# Side-chain replacements in an antibody Fv designed against ribosomal protein mL53

The binder covers one face of a long helix near the end of the target sequence, together with the loop that follows it. This surface is rich in acidic side chains, interspersed with small polar residues and an exposed tyrosine. The target is the large ribosomal subunit protein mL53 from Oomycota, and the binder is an antibody Fv made of heavy-chain and light-chain variable domains.

Target sequence: MAARDVIRFLKKAEISFSSFDSRATGACEFYRQLNATKTKKVNPKCEVVYNVAVHGKSDPLIKLTFINDKQEKYHVPGRDVRDIFNDIEYHCSQIESDLEAQGKSMD

Starting design: VH: EVQLVQSGAEVKKPGASVKVSCKASGYTITRRWTHWVRQAPGQGLEWIGGIDPKNGNTVYRRKFQGRVTMTADTSTSTVYMELSSLRSEDTAVYYCARQGSLGPLLVWGQGTLVTVSS VL: DVQVTQSPSSLSASVGDRVTITCRSSQSLYRSRNYYPLSWYLHKPGKAPQLLIYESSTRLSGVPDRFSGSGSGTDFTLTISSLQPEDFATYYCMQNQTSSLTFGQGTKVEIK

Co-folded model of the target and the binder:
Amino acid sequence: MAARDVIRFLKKAEISFSSFDSRATGACEFYRQLNATKTKKVNPKCEVVYNVAVHGKSDPLIKLTFINDKQEKYHVPGRDVRDIFNDIEYHCSQIESDLEAQGKSMD
Amino acid sequence: EVQLVQSGAEVKKPGASVKVSCKASGYTITRRWTHWVRQAPGQGLEWIGGIDPKNGNTVYRRKFQGRVTMTADTSTSTVYMELSSLRSEDTAVYYCARQGSLGPLLVWGQGTLVTVSS
Amino acid sequence: DVQVTQSPSSLSASVGDRVTITCRSSQSLYRSRNYYPLSWYLHKPGKAPQLLIYESSTRLSGVPDRFSGSGSGTDFTLTISSLQPEDFATYYCMQNQTSSLTFGQGTKVEIK
């Protein structure tokens, strides 16, 4: 549900984590939900990429490029996937509000 | 352009009903709730209720429960509010407004004056 | 049932003045991460209300920098840093903690 709402606002999502990092469960689940076939059908133009990270050297990271070309980085060690989606949904809602203020629509 | 366009002014007698329409253009009405807000002369803004056009679910302010009915016609992108058993204190400008995803009322109709007089 | 109460009910000010309006909620407004369900509107006679601030402090695109919002929990503030002629209007806060919405009673900002 949340992944299908969020992908509408994205041009690219890059998710970086080590499979050995116990703090990466949220990042991993975010990637799985965003990369699901049903989710990708909502916005086939959105590129969803998993990058293998070096264990012990970096935090799990989500990097998003939105439809307004702004980029955001989310450092997500130990974060639950629901929290991750909540942060991203806030930015999506701001983008939508700005479009509507300009007389435009996502539809 | 995203717009909400309401039906024209109404003059009604006490005890009658009024049905105000709110036609959306430039967006899909099933994606967000539509709310109704009124302002009586000399008074502040008063929330009446809201509807989710996707499924027809409604919530009404308790004060209006039993007198207000909100409906949506997705084929015409139109939301309706019907207020029955009208009284003089129901004289007001009635607005429809689209709720944004974080909850504010972002897009407003132009307003519909409803005058209730004997 | 969540009530919001504004203060003051009215005020007189001159162009260039700093204006502060407060909104107090009868209960702490719910926070999920990033959500403060409180917004501010400007309303002039004969026109539809206009959203200024949402999520307590987020300014809608196109709203001038002189408008700012702050607060969380039960206490919220709208500030106009330097009042302009077009700012004389009635201002409302609104809570959306649940699907039932509540407006404050309004604050009328009048020219001195």

All structures and binding effects described here, however plausible, are computed predictions and not measurements. Residues are numbered sequentially along each chain, without an antibody numbering scheme. Each candidate carries one replacement and is compared with the template, the best design up to that point, beginning with the starting design.

## Leucine in place of light-chain Arg33

The candidate with leucine in place of light-chain Arg33 is predicted to be a worse binder than the template. The arginine, in CDR-L1, forms a salt bridge with target Asp87, although it also lies near the like charge of target Arg79. With leucine, the binder cannot be placed reliably on the target. Losing the charge pair presumably costs more than relieving the repulsion gains, and arginine stays.

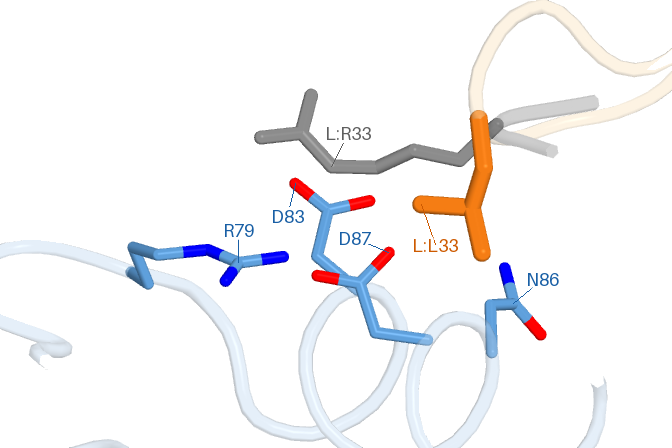
Leucine (orange) in place of light-chain Arg33 (gray), overlaid on the template's pose, with target Arg79, Asp83, Asn86 and Asp87 in blue. Here and below, any dashes link polar atoms that lie close in one sampled model; a bond that most other predictions lack is treated as absent in the text.

## Glycine in place of light-chain Ser32

With glycine in place of light-chain Ser32, the binder is expected to engage the target more strongly than the template does. This CDR-L1 serine only grazes target Asn86, and glycine makes no persistent contact.

The differences lie elsewhere. Target Tyr90 gains hydrogen bonds from the light-chain Asn34 backbone and light-chain Glu55 while losing its bond to light-chain Thr58. Heavy-chain Leu102 now reaches target Gln94, and light-chain Leu60 leaves target Ser97. The backbone freedom of glycine may let the loop settle more favorably. This candidate becomes the template.

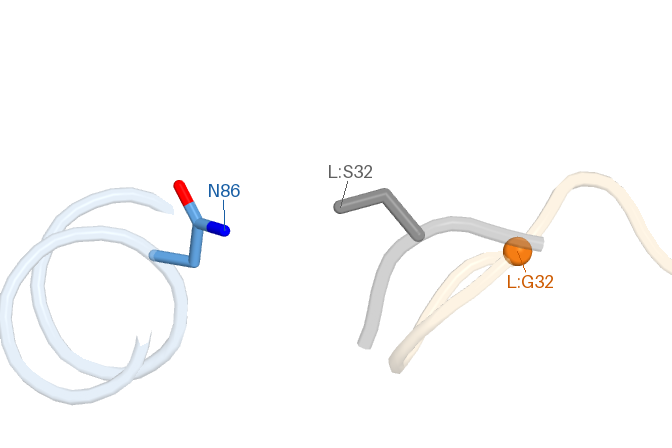
Glycine in place of light-chain Ser32, with target Asn86.

## Aspartate in place of heavy-chain Leu102

Computed scoring puts aspartate in place of heavy-chain Leu102 far below the template. The leucine, in CDR-H3, rests against target Tyr90, Ser93 and Gln94, an uncharged patch of the helix. No dependable model of the complex emerges with aspartate. A carboxylate here would probably shed water without finding a positive partner, and it adds negative charge opposite an acidic helix. Leucine is retained.

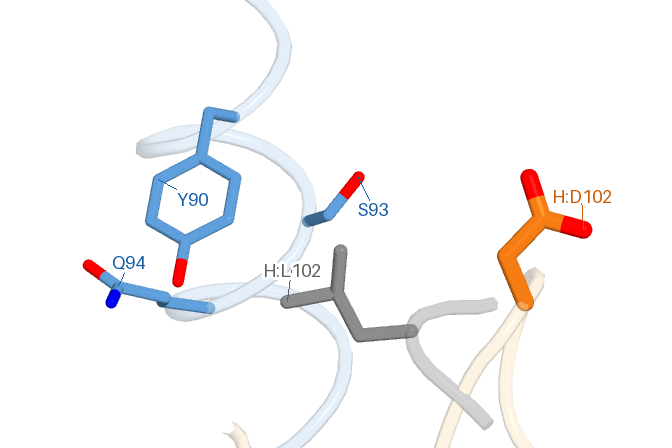
Aspartate in place of heavy-chain Leu102, overlaid on the template's pose, with target Tyr90, Ser93 and Gln94.

## Arginine in place of light-chain Tyr35

The candidate with arginine in place of light-chain Tyr35 is predicted to bind the target better. Either residue at this CDR-L1 position lies against target Tyr90, and the hydrogen bond from the light-chain Asn34 backbone to that tyrosine disappears, so the contacts do not explain the gain. One possibility is that arginine preserves the packing while adding a general attraction to the acidic surface. It joins light-chain Gly32 in the template.

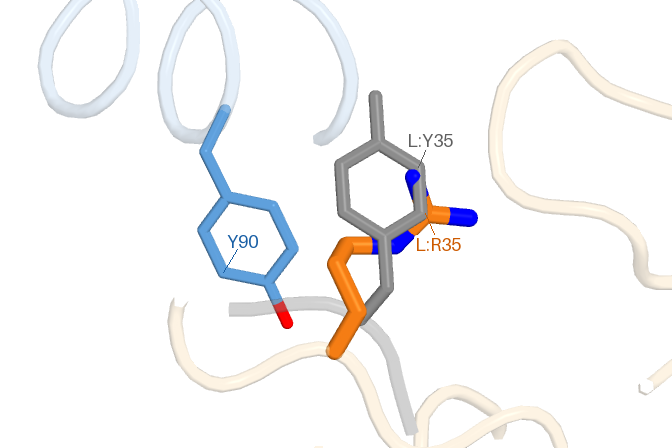
Arginine in place of light-chain Tyr35, with target Tyr90.

## Valine in place of light-chain Tyr54

Valine in place of light-chain Tyr54 probably makes binding much weaker, according to the prediction. This framework tyrosine, just before CDR-L2, leans on target Gln94, whereas the shorter valine keeps no stable contact. Heavy-chain Arg31 also loses its salt bridge to target Glu96. Light-chain Arg35 gains a hydrogen bond to the target Asn86 backbone and light-chain Leu60 meets target Ser97, but these apparently do not compensate. Tyrosine stays.

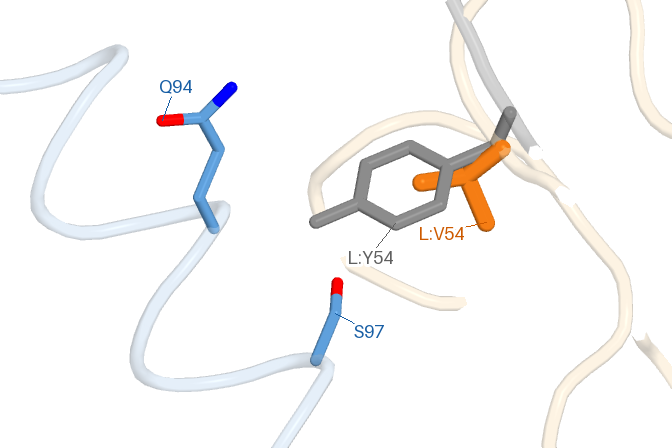
Valine in place of light-chain Tyr54, with target Gln94 and Ser97.

## Lysine in place of light-chain Arg33

With lysine in place of light-chain Arg33, the candidate is modelled as about as good a binder as the template. In the current template, the arginine pairs with target Asp83 and lies along target Asn86. Lysine forms salt bridges with target Asp83 and Asp87 but approaches target Arg79, while light-chain Arg35 gains a hydrogen bond to the target Asn86 backbone. Given the leucine result, positive charge seems to matter more here than exact shape. The template is unchanged.

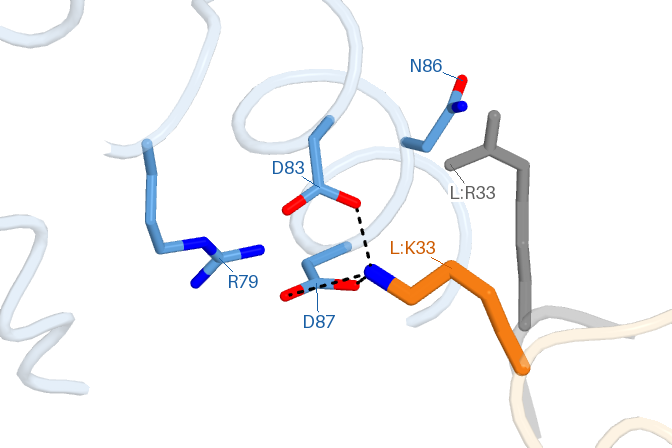
Lysine in place of light-chain Arg33, with target Arg79, Asp83, Asn86 and Asp87.

## Phenylalanine in place of light-chain Tyr54

The binder with phenylalanine in place of light-chain Tyr54 is predicted to engage the target far less strongly than the template does. The ring still sits against target Gln94. Elsewhere, heavy-chain Val2 loses contact with target Lys104, and light-chain Arg35 gains a hydrogen bond to the target Asn86 backbone. The result suggests that the tyrosine hydroxyl matters, although the contacts do not show why. Tyrosine is kept.

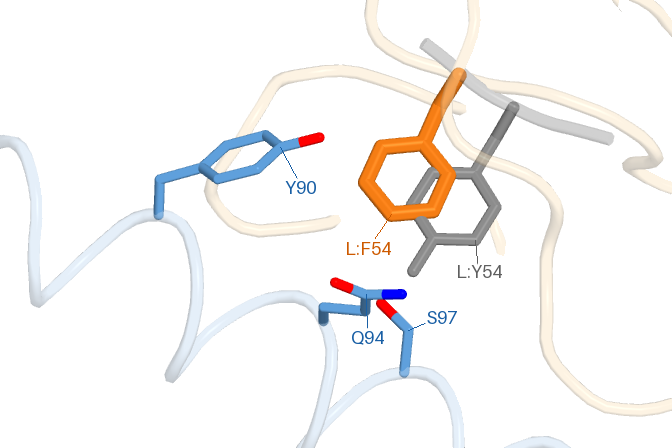
Phenylalanine in place of light-chain Tyr54, with target Tyr90, Gln94 and Ser97.

## Tryptophan in place of light-chain Arg35

Tryptophan in place of light-chain Arg35 ranks far below the template in predicted binding. The arginine lies against target Tyr90, whereas the tryptophan candidate has no well-defined bound arrangement. Both aromatic residues tried here fare worse than arginine, which suggests a preference for a flexible, positive side chain. The bulky indole may also be hard to accommodate. Arginine remains.

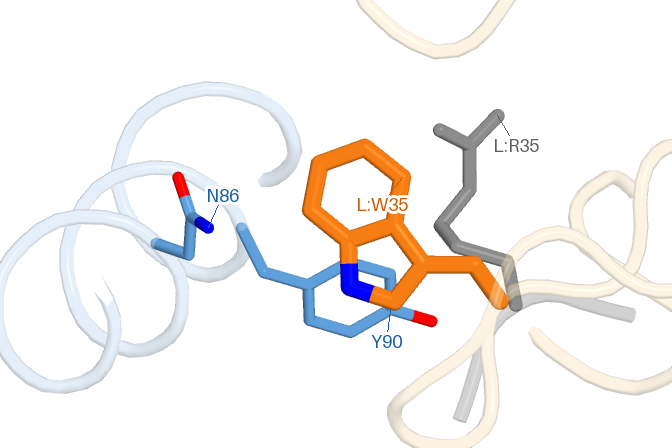
Tryptophan in place of light-chain Arg35, with target Asn86 and Tyr90.

## Proline in place of heavy-chain Trp33

The candidate with proline in place of heavy-chain Trp33 is expected to bind about as well as the template. Neither residue at this CDR-H1 position touches the target consistently. Neighboring heavy-chain Arg32 loses its salt bridge to target Glu96, while the heavy-chain Gly26 backbone gains a hydrogen bond to target Ser105 and light-chain Leu60 meets target Ser97. These shifts may offset one another. Proline is not carried forward.

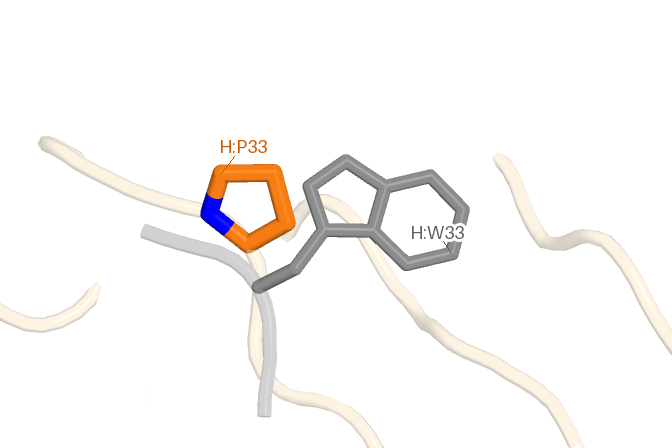
Proline in place of heavy-chain Trp33, with no target residue near enough to be drawn.

## Asparagine in place of heavy-chain Leu106

As modelled, the candidate with asparagine in place of heavy-chain Leu106 probably binds far less strongly. This CDR-H3 leucine nestles against target Ser97 and Glu100, and without it the binder's position is uncertain. Asparagine is roughly similar in size but polar, so the loss of nonpolar packing is a likely cause. Leucine stays.

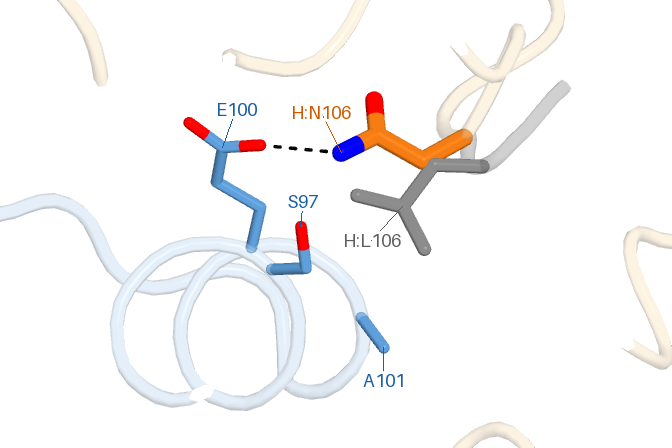
Asparagine in place of heavy-chain Leu106, with target Ser97, Glu100 and Ala101.

## Histidine in place of heavy-chain Arg32

Histidine in place of heavy-chain Arg32 gives a far worse predicted binder than the template. The CDR-H1 arginine forms a salt bridge with target Glu96, whereas histidine only brushes target Glu96 and Glu100. Heavy-chain Arg31 also loses its bridge to target Glu96, and heavy-chain Leu102 parts from target Gln94. Shorter and mostly uncharged, histidine seems unable to hold this acidic site. Arginine is retained.

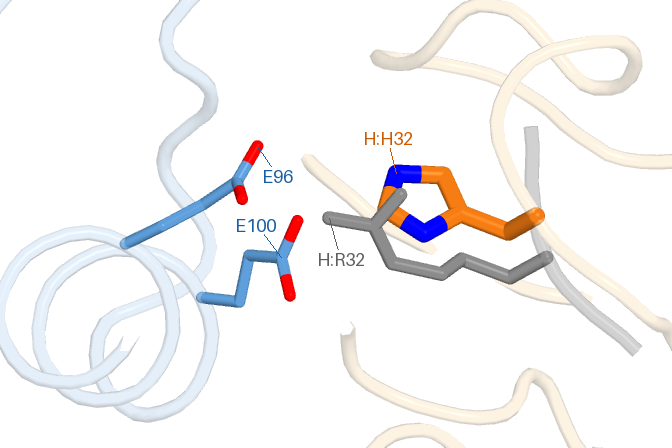
Histidine in place of heavy-chain Arg32, with target Glu96 and Glu100.

## Tyrosine in place of heavy-chain Leu106

With tyrosine in place of heavy-chain Leu106, the binder is computed to engage the target much less strongly than the template does. Leucine fits against target Ser97 and Glu100, but tyrosine yields no trustworthy bound structure. Its large ring may crowd the helix. Together with the asparagine result, this suggests a need for both moderate size and nonpolar character. Leucine is kept.

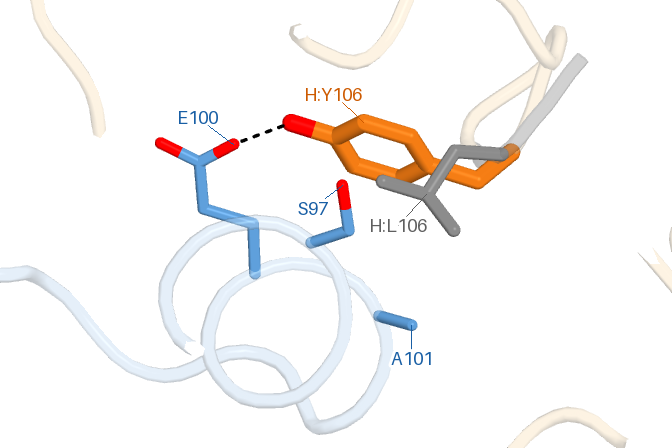
Tyrosine in place of heavy-chain Leu106, with target Ser97, Glu100 and Ala101.

## Tryptophan in place of heavy-chain Arg31

The prediction for tryptophan in place of heavy-chain Arg31 falls far below that for the template. This CDR-H1 arginine forms salt bridges with target Glu96 and Asp107, linking helix and loop despite the nearby positive charge of target Arg8. The candidate cannot be positioned with confidence, plausibly because a neutral indole cannot replace those charge pairs. Arginine stays.

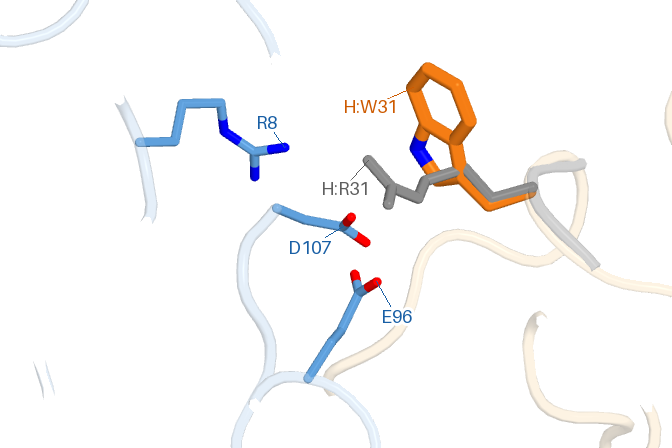
Tryptophan in place of heavy-chain Arg31, overlaid on the template's pose, with target Arg8, Glu96 and Asp107.

## Threonine in place of heavy-chain Ser101

The candidate with threonine in place of heavy-chain Ser101 is predicted to bind the target worse. The CDR-H3 serine hydrogen-bonds to target Ser93. Threonine keeps a hydroxyl but only skims target Ser93 and Glu96, and adjacent heavy-chain Leu102 loses contact with target Gln94. The added methyl group may turn the hydroxyl away or nudge the loop. Serine remains.

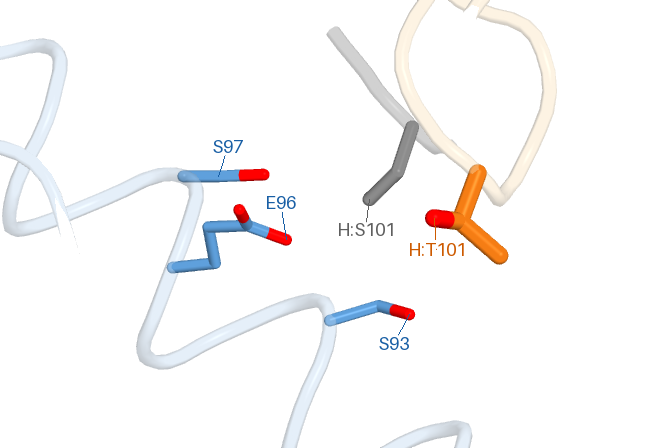
Threonine in place of heavy-chain Ser101, with target Ser93, Glu96 and Ser97.

## Arginine in place of heavy-chain Gly100

Arginine in place of heavy-chain Gly100 is expected to weaken binding greatly. The CDR-H3 glycine makes only marginal contact with target Glu100. Although a positive residue might seem suited to that neighbor, no convincing complex is obtained. There may be no room for a long side chain, or the loop may need a conformation that glycine permits. Glycine is retained.

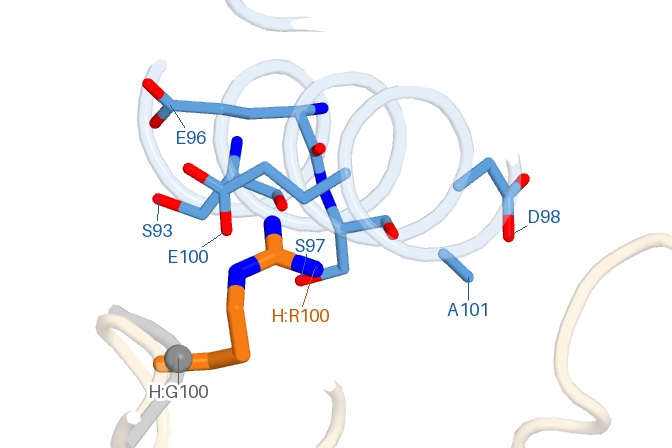
Arginine in place of heavy-chain Gly100, overlaid on the template's pose, with target Ser93, Glu96, Ser97, Asp98, Glu100 and Ala101.

## Isoleucine in place of light-chain Thr58

The candidate with isoleucine in place of light-chain Thr58 is predicted to be a better binder than the template. The CDR-L2 threonine hydrogen-bonds to target Gln94, whereas isoleucine presses against both target Tyr90 and Gln94. Light-chain Arg35 gains a hydrogen bond to the target Asn86 backbone and light-chain Leu60 reaches target Ser97, while heavy-chain Leu102 leaves target Gln94. Broader nonpolar contact appears to outweigh the lost hydrogen bond. This candidate becomes the template.

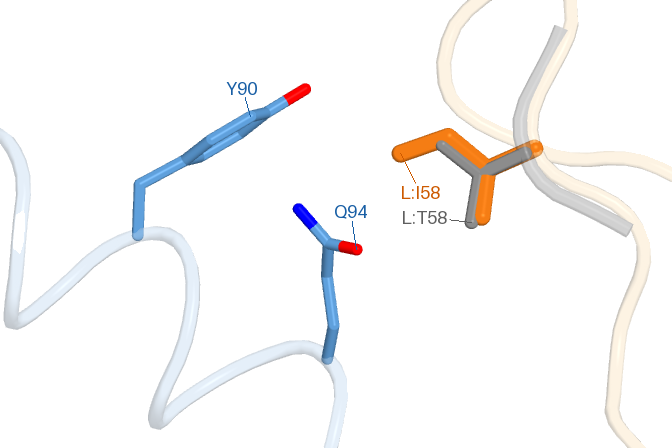
Isoleucine in place of light-chain Thr58, with target Tyr90 and Gln94.

## Asparagine in place of heavy-chain Thr28

With asparagine in place of heavy-chain Thr28, the modelled binder engages the target about as strongly as the template does. The CDR-H1 threonine hydrogen-bonds to target Asp107 through backbone and side chain, whereas asparagine makes no lasting contact. These bonds may contribute little because they involve the very end of the target chain, which is probably mobile and exposed to water. The template keeps threonine.

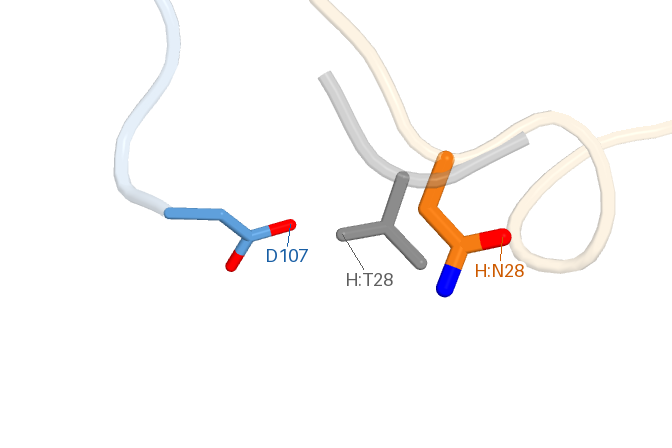
Asparagine in place of heavy-chain Thr28, with target Asp107.

## Arginine in place of light-chain Tyr54

Computed scoring sets arginine in place of light-chain Tyr54 far below the template. Tyrosine rests on target Gln94, while the arginine candidate has no reliable placement. Considered with valine and phenylalanine, this suggests that the position needs ring and hydroxyl together, and that positive charge is no substitute. Tyrosine stays.

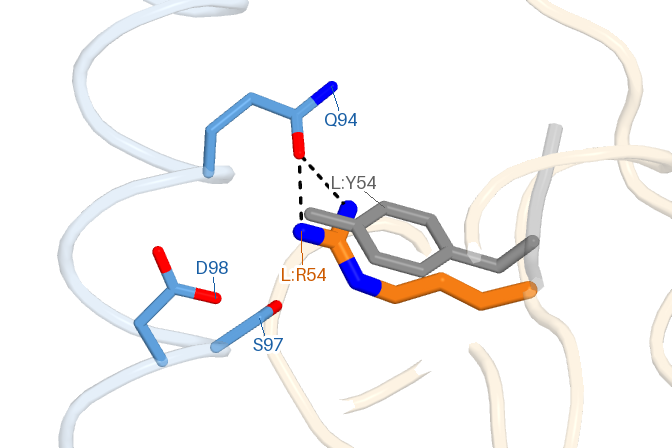
Arginine in place of light-chain Tyr54, with target Gln94, Ser97 and Asp98.

## The resulting design and the target's preferences

The best design carries three light-chain replacements: glycine in place of Ser32, arginine in place of Tyr35 and isoleucine in place of Thr58. Its predicted binding is far better than that of the starting design, and its interface is modelled with moderate confidence.

Final design: VH: EVQLVQSGAEVKKPGASVKVSCKASGYTITRRWTHWVRQAPGQGLEWIGGIDPKNGNTVYRRKFQGRVTMTADTSTSTVYMELSSLRSEDTAVYYCARQGSLGPLLVWGQGTLVTVSS VL: DVQVTQSPSSLSASVGDRVTITCRSSQSLYRGRNRYPLSWYLHKPGKAPQLLIYESSIRLSGVPDRFSGSGSGTDFTLTISSLQPEDFATYYCMQNQTSSLTFGQGTKVEIK

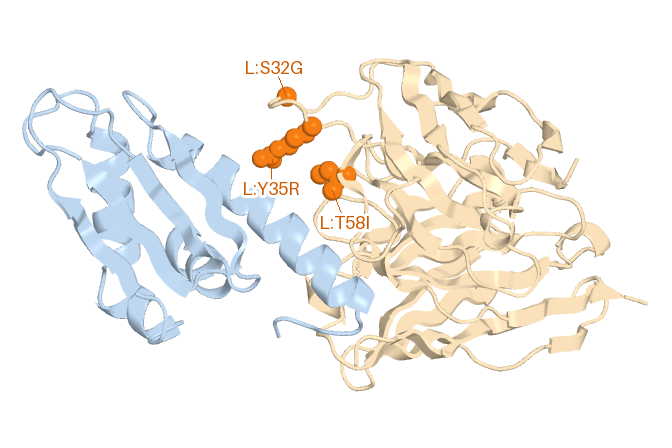
The whole final complex, with the target in pale blue, the binder in pale orange and the side chains that differ from the starting design as orange spheres.

The predictions favor long, positive side chains opposite the target's acidic residues. Heavy-chain Arg31 and Arg32 pair with target Glu96, and the former also reaches target Asp107. Either arginine or lysine serves at light-chain position 33, beside target Asp83. Heavy-chain Arg98 pairs with target Glu100 and heavy-chain Val2 lies along the target's terminal loop, although neither is tested by replacement.

Along the helix from target Tyr90 to Glu100, the predictions favor closely fitted packing: leucine at heavy-chain positions 102 and 106, with arginine at light-chain position 35, tyrosine at 54 and isoleucine at 58. Small residues are preferred at heavy-chain positions 100 and 101 and light-chain position 32, while heavy-chain positions 28 and 33 tolerate the replacements tried.

The predictions disfavor removing the charge of the interface arginines tested, making the CDR-H3 leucines polar, adding bulk at heavy-chain positions 100, 101 or 106, and replacing light-chain Tyr54, even with phenylalanine. Despite the acidity of this surface, added positive charge appears to help only where it preserves the existing fit.